The starting design is a nanobody modelled against a colicin immunity protein from an unclassified Pseudomonas, and it sits mainly on the target's loops. All structures and binding effects here are computed estimates that only experiments could confirm.

Target sequence: MKVIKLMPDYQCFPLWSLSPDSIGNVDPEELPISQELKADLISWALKYDDTLDEEYPPDSGFSSEEDEAGFNKEGEHLFERLKAELKGYVVVLK

Starting design: EVQLVESGGGVVQPGGSLRLSCVASRIPVVLSRMAWYRQTPGNQRDWLATIYTLGGTNYADSVKGRFTVSRDNAKNTVYLQMNSLRPEDTALYYCRDDVNDYWGQGTLVTVSS

The two are predicted to dock like this:
Amino acid sequence: MKVIKLMPDYQCFPLWSLSPDSIGNVDPEELPISQELKADLISWALKYDDTLDEEYPPDSGFSSEEDEAGFNKEGEHLFERLKAELKGYVVVLK
Amino acid sequence: EVQLVESGGGVVQPGGSLRLSCVASRIPVVLSRMAWYRQTPGNQRDWLATIYTLGGTNYADSVKGRFTVSRDNAKNTVYLQMNSLRPEDTALYYCRDDVNDYWGQGTLVTVSS
């Protein structure tokens, strides 16, 4: 069973294979999804990367609650788009 | 639940070396961002090093050049190689899974002459 998780983390793609044979970070280019969705996933990941404090990672985070809420809302939209485009996969959040 | 078990702590003389291990269960370390912290009595845990999922690393200035974090995915283990140890490196050392917010129980390192 192919399982893909949508989850942001620093300096990587926001897609993760949880399938036992291929556990790990997944490049959107490897998935049968639209170029628009691929681009939007990358853009979303870069927004998350902007919150990384490279000098002191424990201080990383969004600058405001509004920015964080907007980021999470964007993630919910991406999750629905992934489910719609990615047939034959189980797509999970978090 | 995720469990993290640190080991490799002990007593060493200044200038010595130790290698700490952190064995994870119930989560592949390849799916997580892992970090090392240390704590002295009366103080909060201090960040030391992070190893990112794709293998990048960051270090606190106080240990840069002396400590190296690495990962062995086959053994599901993260390591902290500590060289040129100083008395001020004496502390309880913790491994943390930054993604899932789990901590190990710690392993004690004592550096004394």

Numbering is sequential along each chain, with no antibody scheme applied. In the binder's CDR1, Pro28 rests on target Ile23, Leu31 lies against Trp16, Ile23 and Gly24, and Arg33 forms a salt bridge with Asp9 while leaning on Tyr10. In CDR2, Tyr52 meets target Tyr10, Thr53 meets Trp16, and Leu54 sits against Cys12 and Asn25. Val99 in CDR3 touches target Met7. From the framework, Trp47 covers target Tyr56, Pro57 and Pro58, and Tyr37 also reaches Pro58. Each round mutates the working design, the best so far, and is compared with it.

The first round changes leucine 54 to glutamate, and predicted affinity is severely compromised. The leucine lies against target Cys12 and Asn25, whereas the variant cannot be placed reliably on the target. A carboxylate is costly to shield from water and probably substitutes poorly for this hydrocarbon contact.

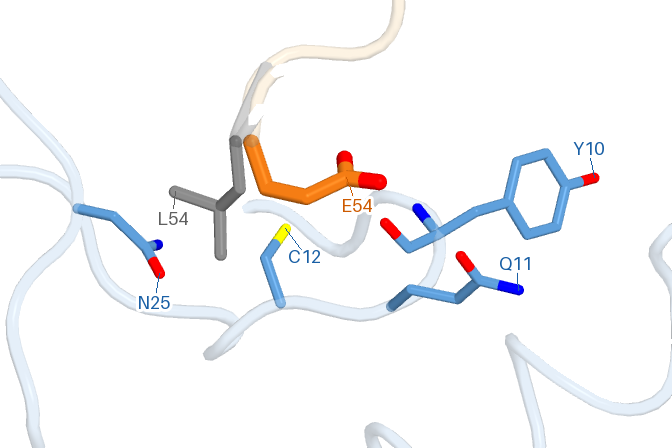
Leucine 54 to glutamate near target Cys12 and Asn25, with the old side chain gray, the new one orange and target residues blue. Only one of the repeated predictions is pictured each time, with dashes for its possible hydrogen bonds; a bond that most other predictions lack is treated as absent in the text.

Were the binder to take on tyrosine 52 to isoleucine and valine 99 to isoleucine, the predicted result would be a large loss of binding. The original residues touch target Tyr10 and Met7 respectively, and the variant has no dependable binding geometry. Losing the aromatic ring may matter, but the two mutations cannot be separated.

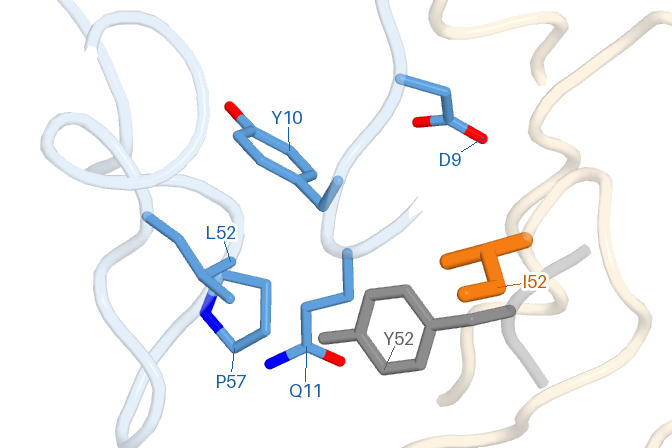
Tyrosine 52 to isoleucine near target Tyr10, Gln11 and Leu52.

With leucine 54 to isoleucine, the binder appears in the model to hold the target far less tightly. Its placement again becomes uncertain. Isoleucine is just as large and hydrophobic but branches nearer the backbone, which suggests that the contact with target Cys12 and Asn25 depends on shape.

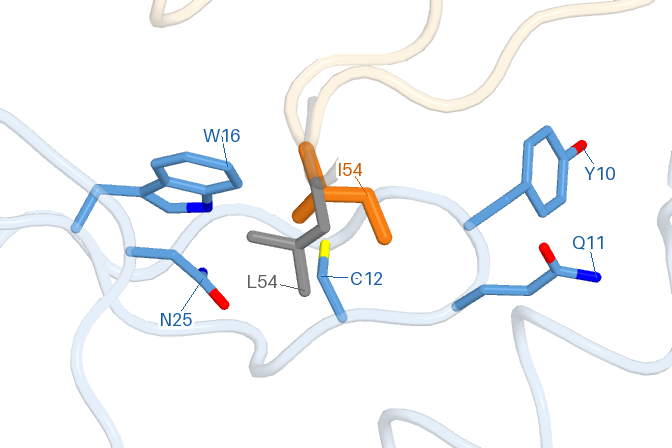
Leucine 54 to isoleucine near target Cys12, Trp16 and Asn25.

Pairing leucine 31 to glutamate with arginine 33 to tyrosine is expected to weaken binding greatly. No trustworthy arrangement emerges. One mutation brings charge to the largely nonpolar patch of target Trp16, Ile23 and Gly24, while the other removes the charged partner of Asp9. Either could be responsible.

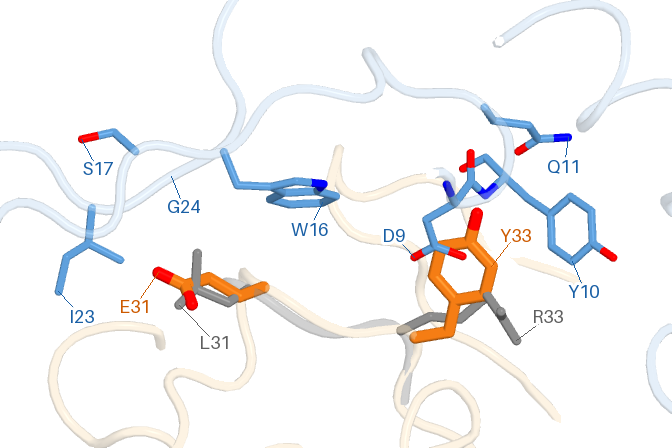
Leucine 31 to glutamate and arginine 33 to tyrosine, laid onto the earlier design's pose near target Asp9, Tyr10, Trp16 and Ile23.

For the variant with proline 28 to valine and threonine 53 to methionine, computed affinity declines. The valine loses proline's steady contact with target Ile23. The methionine keeps Trp16, reaches Met7 and Asp9, and hydrogen-bonds to Asp9 through its backbone. Added contacts do not ensure a better design, though neither mutation can be blamed individually.

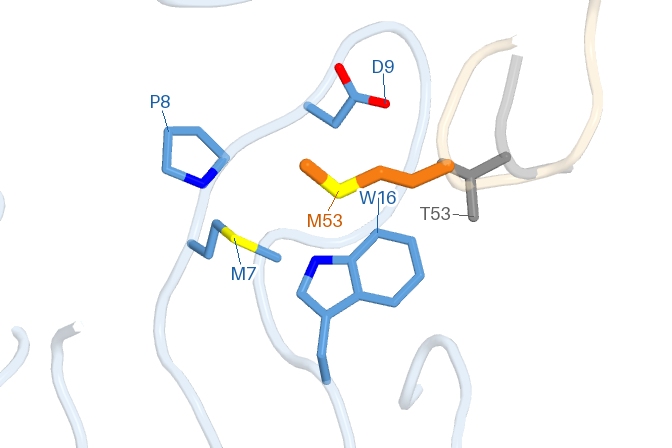
Threonine 53 to methionine near target Met7, Asp9 and Trp16.

If the binder is given asparagine 58 to serine, it is predicted to bind better. Both versions of this CDR2 residue only graze target Glu54 and Pro57. Elsewhere, binder Asp61 comes close to target Glu55, a pairing of like charges that would normally be unfavorable, so the contacts do not explain the gain. Ser58 enters the working design.

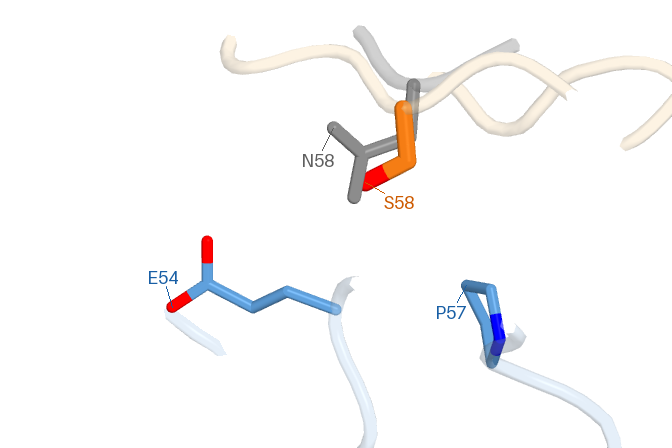
Asparagine 58 to serine near target Glu54 and Pro57.

The next round changes serine 58 to histidine, and modelled affinity is badly compromised. The serine brushes target Glu54 and Pro57, but the histidine variant has no well-defined position on the target, leaving no contacts to explain the loss. Serine stays.

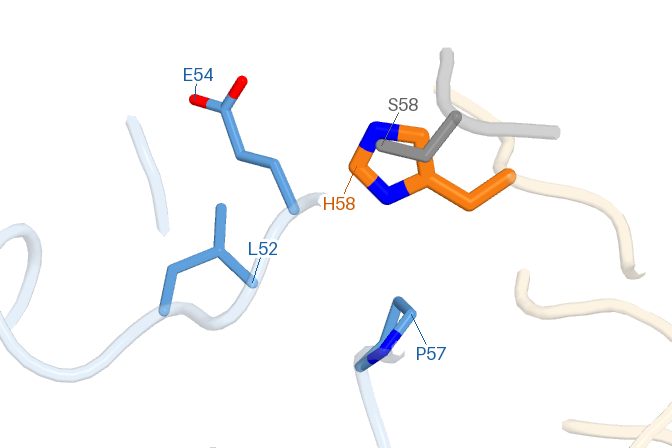
Serine 58 to histidine near target Leu52, Glu54 and Pro57.

Were the binder to take on threonine 53 to valine, the computed result would be a large improvement in binding. Both residues lie against target Trp16. Valine has nearly the same shape, with a methyl in place of the hydroxyl, and that wholly nonpolar surface probably suits the indole ring better. Val53 joins Ser58 in the working design.

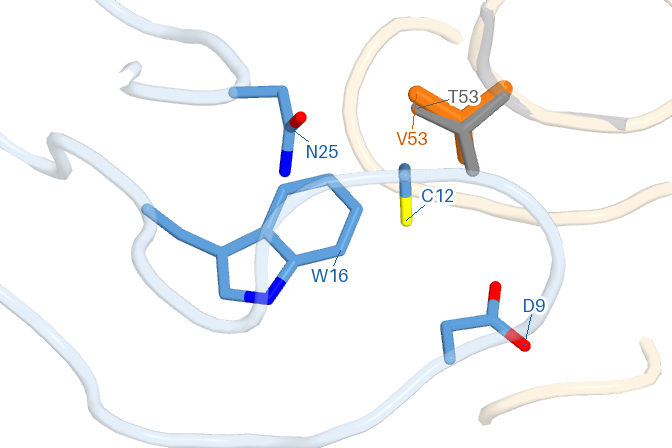
Threonine 53 to valine near target Cys12, Trp16 and Asn25.

With aspartate 98 to glutamate, the modelled binder appears to hold the target about as tightly. Neither side chain at this CDR3 position makes lasting contact with the target, and the charge is unchanged, so little effect is unsurprising. The mutation is not kept.

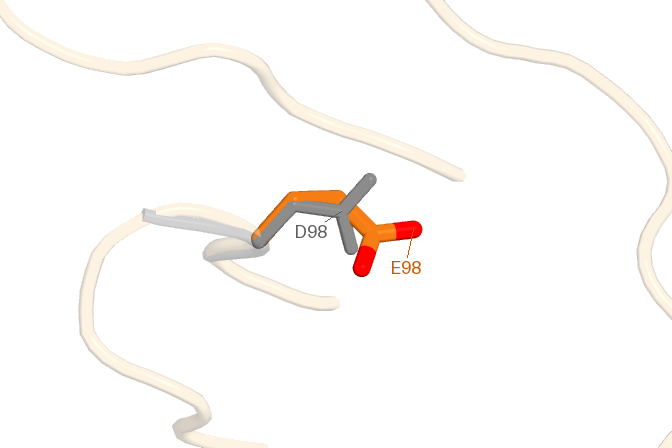
Aspartate 98 to glutamate, with no target residue close enough to be drawn.

Combining valine 30 to serine with valine 53 to threonine is expected to weaken binding sharply. Binder position 30 skims target Trp16 and Ile23 either way, and position 53 stays against Trp16. Restoring threonine undoes the previous gain and could account for much of the loss, though the serine may contribute.

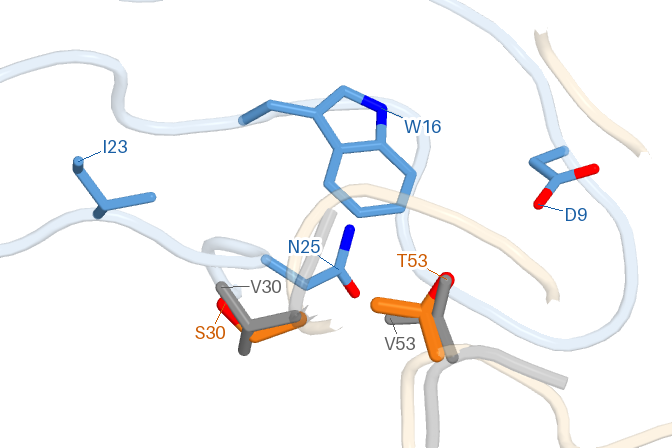
Valine 53 to threonine and valine 30 to serine near target Trp16 and Ile23.

For the variant with leucine 54 to arginine and tyrosine 59 to arginine, predicted affinity declines. Arg54 keeps target Cys12 and reaches Phe13 but gives up Asn25, while binder position 59 has no persistent target contact before or after. The altered fit at 54 is the likelier cause, although it is not tested alone.

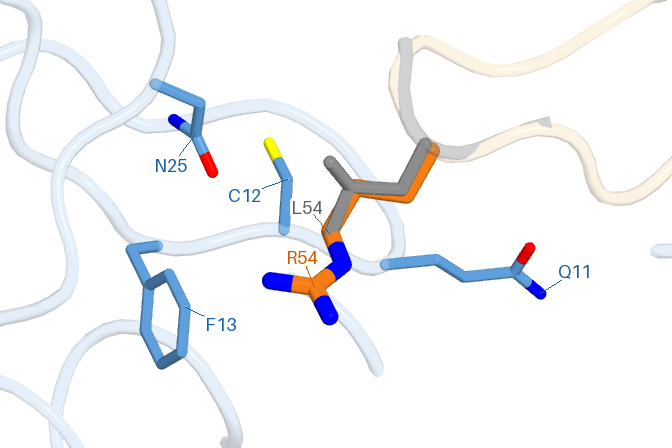
Leucine 54 to arginine near target Cys12, Phe13 and Asn25.

If the binder is given arginine 33 to tyrosine alone, it is predicted to bind much worse. The tyrosine still lies against target Asp9 and Tyr10, but the salt bridge to Asp9 is gone. Filling the space is apparently not enough without the positive charge.

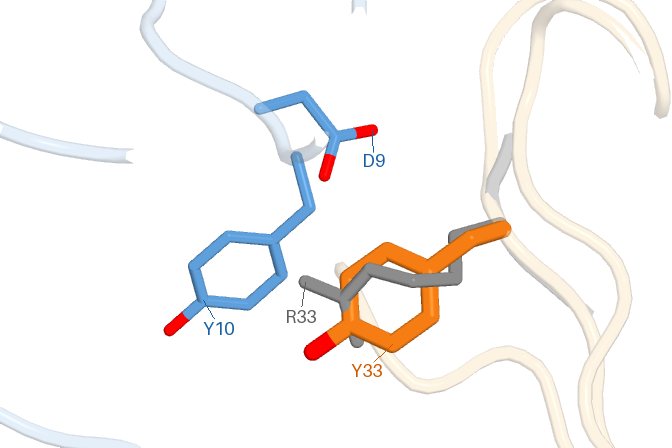
Arginine 33 to tyrosine near target Asp9 and Tyr10.

The following round changes valine 30 to phenylalanine and tyrosine 52 to leucine, and computed affinity is heavily compromised. Phe30 settles against target Ile23, which valine only skims. In the working design, Tyr52 spans target Tyr10, Gln11 and Leu52; the shorter leucine no longer reaches the last of these. Both aliphatic replacements of Tyr52 thus accompany large losses, hinting that the ring matters, but each comes with a second mutation.

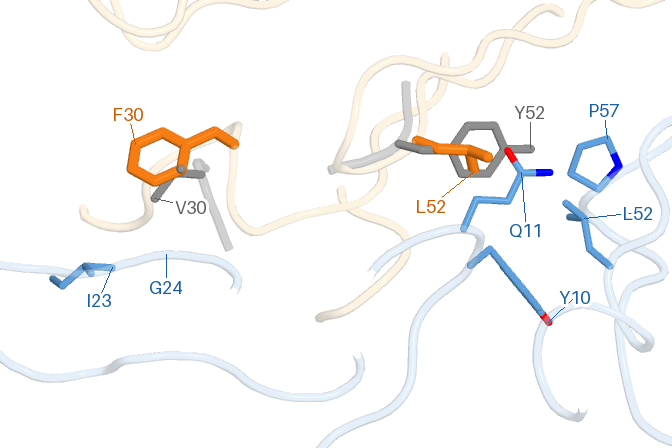
Tyrosine 52 to leucine and valine 30 to phenylalanine near target Tyr10, Gln11, Ile23 and Leu52.

Were the binder to take on proline 28 to tryptophan and serine 58 to histidine, the predicted result would be an improvement in binding. Trp28 keeps the contact with target Ile23, now through a broad aromatic side chain. Ser58 by this stage rests on target Pro57, and His58 engages Glu54 as well. Histidine fared very poorly before Val53 and Trp28 were present, so its effect may depend on the surrounding sequence, or the tryptophan may outweigh it. Both mutations are carried forward.

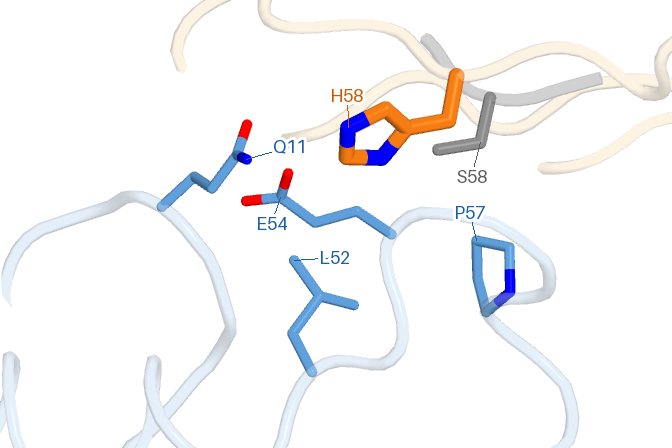
Serine 58 to histidine near target Glu54 and Pro57.

With arginine 33 to valine, the binder appears by computation to hold the target far less tightly. The arginine contacts target Asp9 and Tyr10, whereas the variant cannot be positioned with any certainty. Valine, like tyrosine, cannot form a salt bridge, which again points to the charge pair with Asp9.

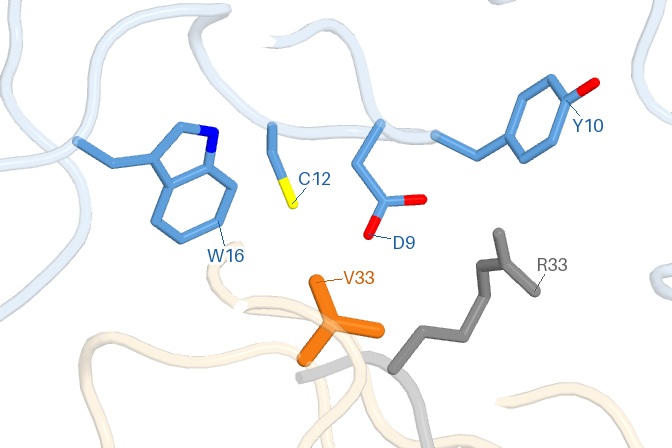
Arginine 33 to valine near target Asp9 and Tyr10.

Changing leucine 31 to tryptophan is expected to weaken binding. The tryptophan keeps target Trp16, Ile23 and Gly24, adds Asn25, and hydrogen-bonds to the backbone of Ile23. However, binder Trp28 loses Ile23, and binder Arg33 no longer nestles against Asp9. The larger ring seems to gain its contacts at its neighbors' expense.

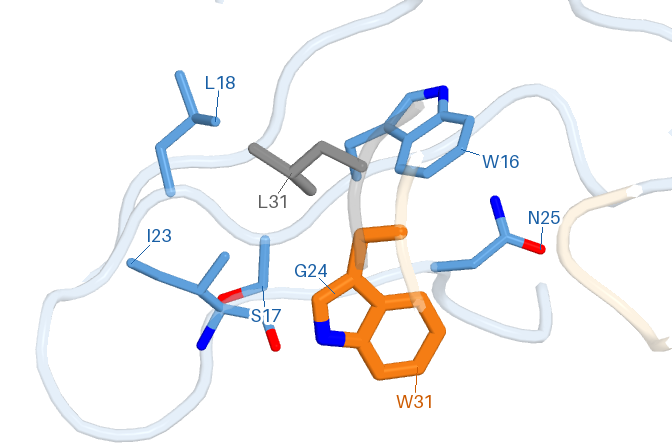
Leucine 31 to tryptophan near target Trp16, Ile23, Gly24 and Asn25.

For leucine 54 to isoleucine, now tried in the updated working design, predicted affinity declines steeply. Leucine here touches target Cys12, Phe13 and Asn25, while isoleucine retains only Cys12. This supports the earlier inference that the site needs leucine's particular shape and reach.

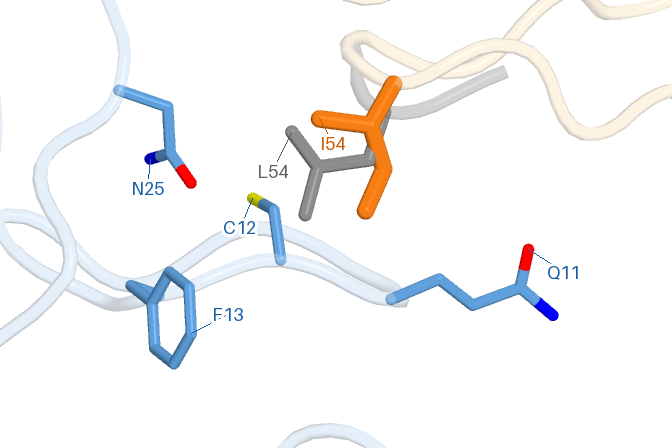
Leucine 54 to isoleucine near target Cys12, Phe13 and Asn25.

The best design overall carries proline 28 to tryptophan, threonine 53 to valine and asparagine 58 to histidine, the last reached by way of serine. It is predicted to bind far better than the start, and its interface is modelled with confidence.

Final design: EVQLVESGGGVVQPGGSLRLSCVASRIWVVLSRMAWYRQTPGNQRDWLATIYVLGGTHYADSVKGRFTVSRDNAKNTVYLQMNSLRPEDTALYYCRDDVNDYWGQGTLVTVSS

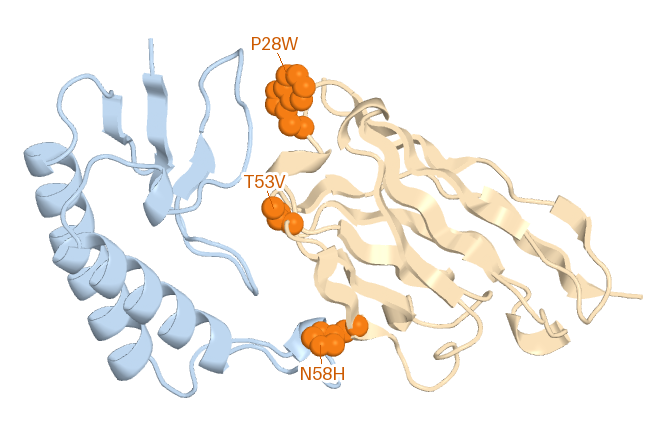
The whole final complex, with the target pale blue, the binder pale orange and side chains that differ from the start as orange spheres.

Against this target, the predictions favor a closely fitted nonpolar surface beside a salt bridge. The firmest preferences are binder Arg33 opposite target Asp9, Val53 against Cys12, Trp16 and Asn25, and Leu54 against Cys12, Phe13 and Asn25. Binder Leu31 suits the patch of target Trp16, Ile23 and Gly24, with Val30 and Trp28 alongside at Ile23. The ring of binder Tyr52 is probably worth keeping across target Tyr10, Gln11 and Leu52. Binder Trp47 over target Tyr56, Pro57 and Pro58, and Val99 on Met7, remain in the interface, though their individual importance is untested. His58, by target Glu54 and Pro57, is supported only together with Trp28 and Val53.

The predictions argue against removing the positive charge at binder position 33, restoring the hydroxyl at 53, putting charge or a branch near the backbone at 54, and crowding 31 with a large ring. Here, fit and chemical match appear to count for more than additional contacts.